A loop glutamate stood out on this site of a gammaproteobacterial cupin: all three CDRs of the starting nanobody reached it, and aromatic side chains lay nearby. Every structure and every change in binding described here was computed, and none was checked by experiment.

Target sequence: MSIFHPERLPDLELVGYLHRWCVIPRSRGKNQYLHHILSGDEPVFHDHPWDFRSLILSGGYTEMTPEGPVERNPGDVYDKTATDLHYIATVKPDTWTMIFTGPTIRDWGFQIDGQWIAHEAYENRPLTAITRNGYDHDSM

Starting nanobody: QVQLQESGGGLVQAGGSLRLSCVASGRSIFLRRMVWFRQAPGKERKFVAAIGIVSKEYAESVKGRFTISRDNAKNTVHLQMNSLKPEDTAVYYCHSFLSGGTEQYWGKGTQVTVSS

Numbering is sequential along each chain, not by an antibody scheme. The glutamate was the target's Glu42. Each trial modified the parent, the best design so far. Edited residues are the binder's, and the partners they touch are the target's.

## Trial 1

R33S replaced a CDR1 arginine that formed a salt bridge with Glu42. The predicted takeaway for R33S: binding deteriorated sharply. Serine still hydrogen-bonded to Glu42, but a neutral hydroxyl was probably a poor substitute for an opposite charge.

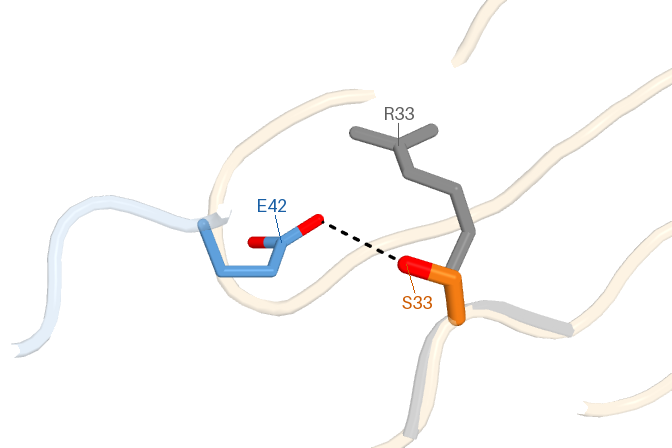
R33S beside target Glu42, with the old side chain (overlaid on the new pose) gray, the new one orange and target residues blue. The close-ups each come from a single predicted structure, whose polar contacts are dashed; the description keeps to bonds found in a majority of the models.

## Trial 2

R27W and S99D changed CDR1's Arg27, salt-bridged to Glu123, and CDR3's Ser99, which lay against Glu42 and hydrogen-bonded to its backbone. This form was predicted to perform far worse than the parent. It could not be placed reliably. Losing a positive charge and adding a negative one may both have suited this acidic surface poorly.

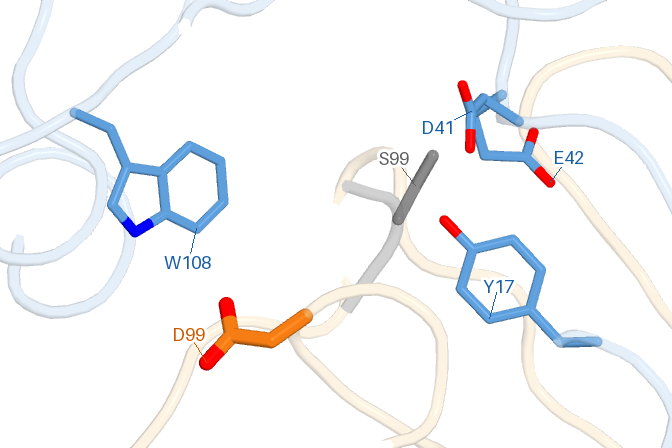
S99D overlaid on the parent's pose, near target Asp41 and Glu42.

## Trial 3

G52L, F97I and G101L were combined. In CDR2, Gly52 grazed Glu42; in CDR3, Phe97 rested on Tyr17 and Gly101 brushed Leu14, Tyr17 and Trp108. With these edits, predicted affinity fell steeply. No dependable binding mode emerged. Crowding at the former glycines or the loss of aromatic packing could have been responsible.

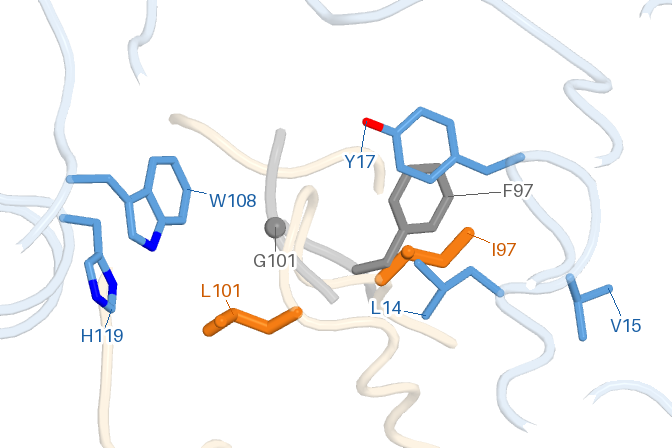
G101L and F97I overlaid on the parent's pose, near target Tyr17 and Trp108.

## Trial 4

S99I altered only the serine bonded to the Glu42 backbone. The modelled result was much poorer binding. The complex was too uncertain to read, but isoleucine may have been too large and nonpolar for this spot.

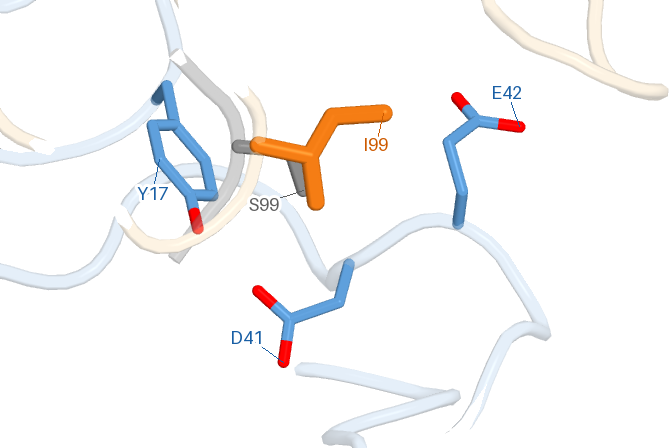
S99I near target Tyr17, Asp41 and Glu42.

## Trial 5

S99T added a methyl group to that same serine beside Glu42. Against the target, this form was expected to outperform the parent. Threonine kept the backbone hydrogen bond and packed against Tyr17 and Asp41. The binder's Arg33 gained hydrogen bonds to Ser39 and the Gly40 backbone, although its Leu98 left Trp108. Modest extra bulk apparently helped when the hydroxyl stayed. S99T was carried forward.

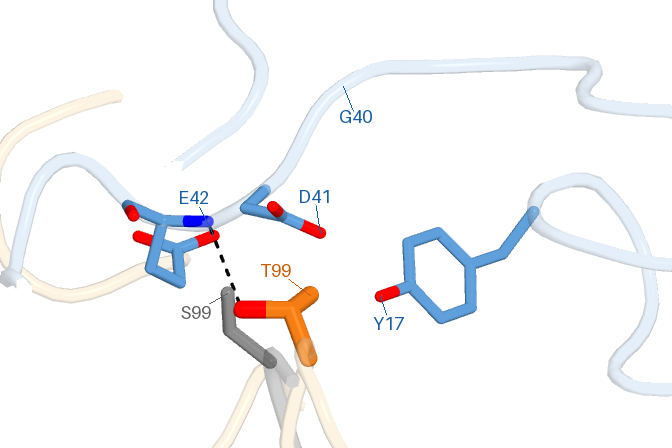
S99T among target Tyr17, Gly40, Asp41 and Glu42.

## Trial 6

G52R, I53V and Q104L came together. Gly52 skimmed Glu42, while Ile53 packed against it and bonded to it through the binder's backbone. CDR3's Gln104 hydrogen-bonded to the Glu13 backbone and leaned on Leu14. Computed affinity dropped heavily. Arg52 formed a salt bridge with Glu42, but the binder shifted and the hydrogen bonds from positions 53 and 104 disappeared. Those losses may have outweighed the new pairing.

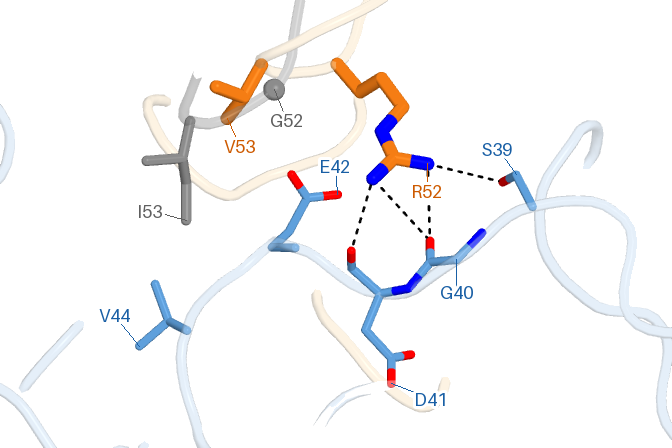
G52R and I53V near target Gly40, Asp41 and Glu42.

## Trial 7

G100P replaced a CDR3 glycine whose backbone hydrogen-bonded to Tyr17. The prediction for G100P was a severe decline in binding. No reliable arrangement was found. Proline restricts the backbone and has no amide hydrogen, which the loop, with its sequence otherwise unchanged, may not have accommodated.

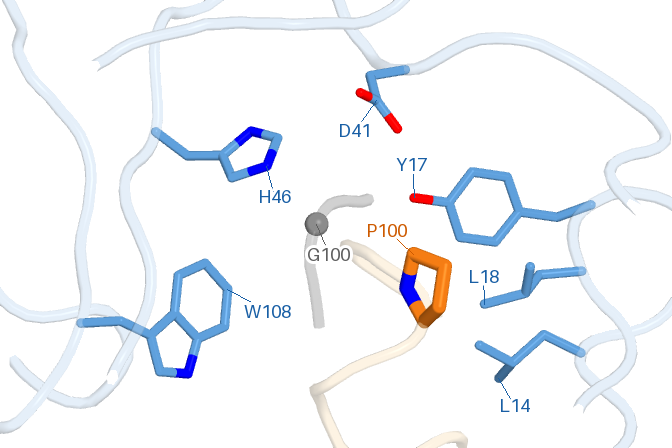
G100P overlaid on the parent's pose, near target Tyr17, His46 and Trp108.

## Trial 8

L31V shortened a CDR1 leucine that sat against Phe110 and Tyr122. In the model, this form fared far worse than the parent. Valine touched Tyr122 but not Phe110, and the binder moved. Leucine's length was probably needed to span both rings.

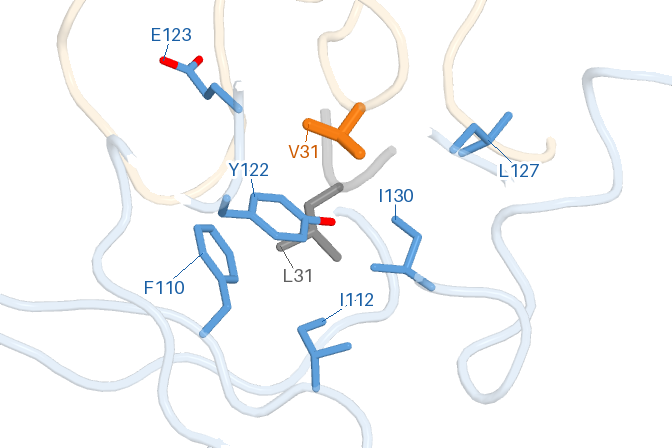
L31V near target Phe110, Ile112 and Tyr122.

## Trial 9

S28V and I53P changed CDR1's Ser28, then resting on Tyr122, and the isoleucine bonded to Glu42. Predicted affinity decreased greatly. In a shifted complex, Val28 made a backbone hydrogen bond with Glu123, while Pro53 touched Glu42 without bonding to it. Proline's missing amide hydrogen offered one explanation, though neither edit was tried alone.

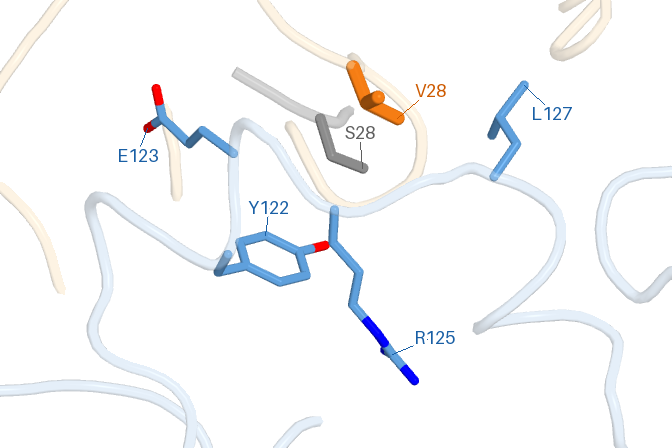
S28V near target Tyr122 and Glu123.

## Trial 10

I53R put a positive charge in place of the isoleucine lying on Glu42. The computed takeaway was weaker binding. Arginine retained the backbone hydrogen bond but lost the packing and formed no salt bridge. The binder's Val54 gained contact with Pro43, which apparently did not compensate.

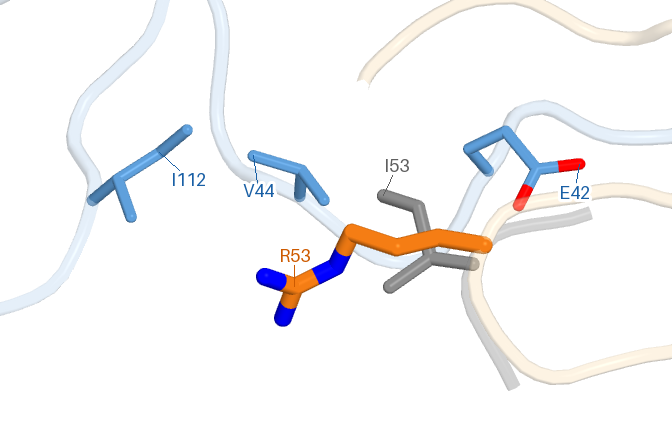
I53R near target Glu42, Val44 and Ile112.

## Trial 11

G26K, I53Y and G101R were introduced together. CDR1's Gly26 lightly touched Glu123 and Asn124, Ile53 held Glu42, and Gly101 grazed Leu14, Tyr17 and Trp108. This form was predicted to fall far short of the parent. Lys26 made little contact, Tyr53 reached Pro43, and Arg101 engaged Trp108, His119 and Glu123. However, the binder shifted and its Leu31 lost Phe110, possibly costing more than the new contacts supplied.

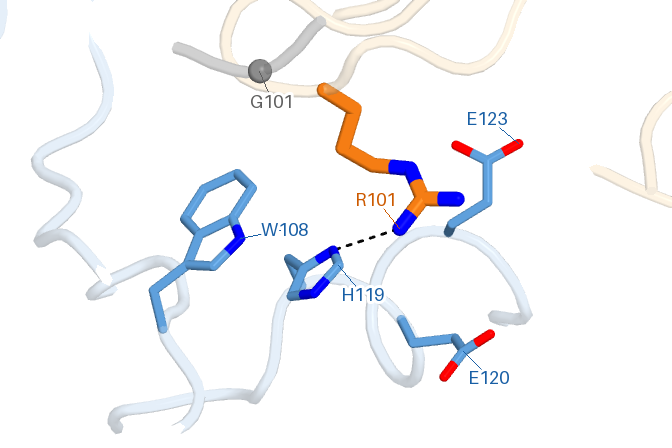
G101R among target Trp108, His119 and Glu123.

## Trial 12

G100P and G101S replaced both CDR3 glycines, the first bonded to Tyr17 and the second brushing Leu14, Tyr17 and Trp108. With this pair, predicted affinity rose. The binder resettled with Pro100 nestled against His46, Trp108, Phe110 and Met140, while Ser101 packed on Trp108 and hydrogen-bonded to Glu123. The binder's Arg27 and Arg32 gained bonds to the backbones of Glu120 and Tyr122, respectively.

Since G100P alone had fared badly, serine probably enabled a loop shape that let proline fill this largely aromatic hollow. G101S was never tried alone. Both edits were kept.

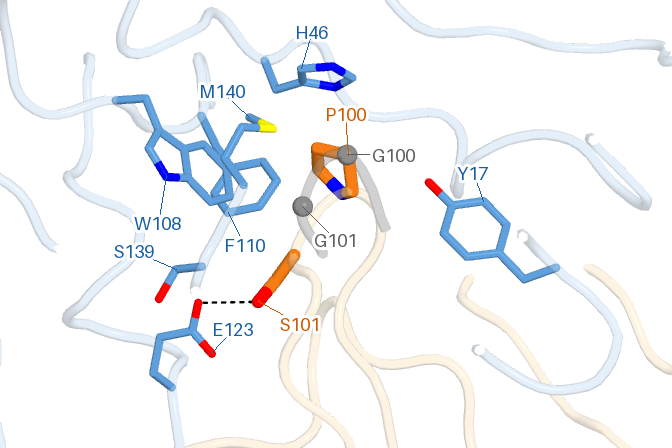
G100P and G101S among target His46, Trp108, Phe110, Glu123 and Met140.

## Trial 13

R32Y, R33L and T99N altered CDR1's Arg32, bonded to the Tyr122 backbone; Arg33, which held Ser39, Gly40 and Glu42; and Thr99, which touched Tyr17, Asp41 and Glu42. Modelled binding worsened drastically. The variant had no trustworthy placement. Losing the Arg33 salt bridge was a plausible cause, as in trial 1, but the other edits may have contributed.

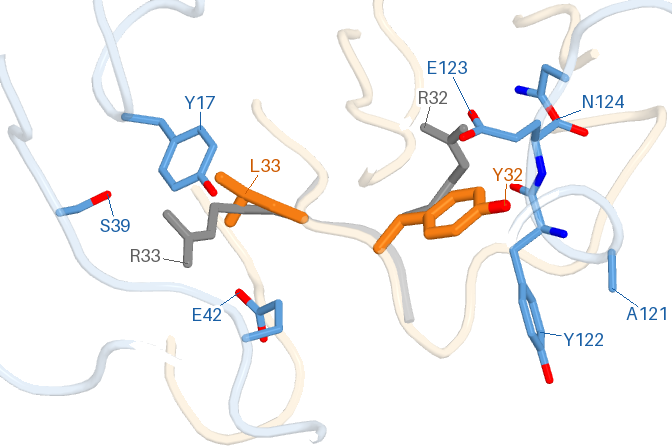
R33L and R32Y overlaid on the parent's pose, near target Ser39, Glu42 and Tyr122.

## Trial 14

R32K exchanged the arginine bonded to the Tyr122 backbone for another positive residue. The lysine form was expected to perform much worse than the parent. Lys32 lay against Glu42 instead, and the binder moved, its Arg27 losing the Glu120 bond and its Leu31 losing Phe110. Holding Tyr122 seemed to matter more here than charge.

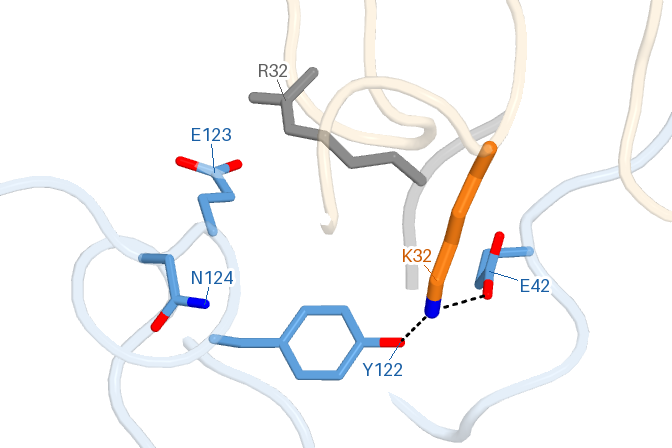
R32K near target Glu42 and Tyr122.

## Trial 15

R27E, R33T and Y105V were combined. Arg27 bonded to the backbones of Glu120 and Glu123, Arg33 paired with Glu42, and CDR3's Tyr105 rested on Asn124. Computed affinity plunged. No convincing complex resulted. Removing both arginines and adding a carboxylate probably clashed with the site's acidity, although no edit was isolated.

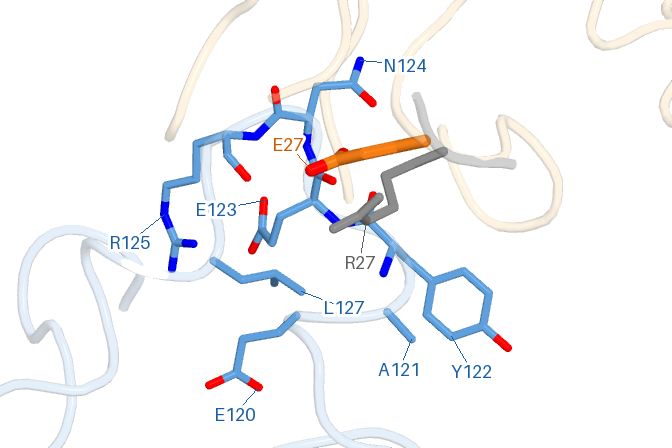
R27E overlaid on the parent's pose, near target Glu120, Tyr122 and Glu123.

## Trial 16

F30R, R32H and V54K changed CDR1's Phe30, which skimmed Ile112 and Tyr122; Arg32, bonded to the Tyr122 backbone; and CDR2's Val54, which grazed Glu42 and Pro43. The predicted takeaway for these edits: binding improved. Arg30 stayed peripheral, and His32 preserved the bond that lysine had lost. Lys54 and the binder's Ile53 packed against Pro43, and its Arg33 against Glu42. Closer packing on this loop may have helped, but no single edit could be credited. All three were retained.

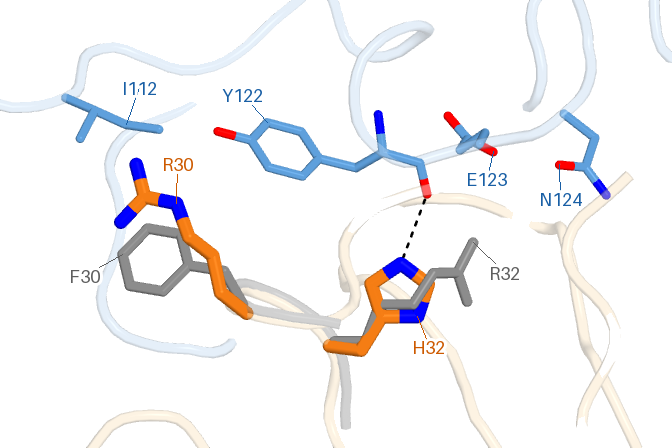
R32H and F30R near target Ile112, Tyr122 and Glu123.

## The resulting design

The best design carried F30R, R32H, V54K, S99T, G100P and G101S. It was predicted to bind far better than the starting nanobody, through a confidently modelled interface.

Final sequence: QVQLQESGGGLVQAGGSLRLSCVASGRSIRLHRMVWFRQAPGKERKFVAAIGIKSKEYAESVKGRFTISRDNAKNTVHLQMNSLKPEDTAVYYCHSFLTPSTEQYWGKGTQVTVSS

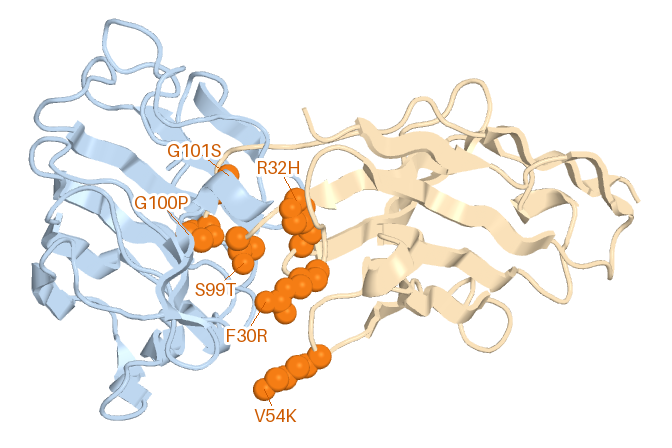
The final complex, with the target pale blue, the binder pale orange and side chains that differ from the start as orange spheres.

## What the target wanted

Around the target's Glu42 loop, the predictions favored arginine at binder position 33 for the salt bridge, isoleucine at 53 for packing and a backbone bond, and threonine at 99 for a hydroxyl with a little bulk. Against the target's aromatic residues, they favored leucine at 31 and proline at 100, the latter together with serine at 101. Along the target's Glu120 to Glu123 stretch, they favored hydrogen-bond donors able to reach the backbone: arginine at 27 and histidine or arginine at 32. The binder's Phe97 and Gln104 also kept their contacts, though neither was edited alone.

The predictions argued against removing the charge at 33, shortening 31, and placing lysine at 32, arginine at 53, isoleucine at 99 or proline at 100 beside a glycine at 101. Added acidic residues appeared only in poorly faring combinations, and new salt bridges did not rescue variants that gave up established packing or hydrogen bonds.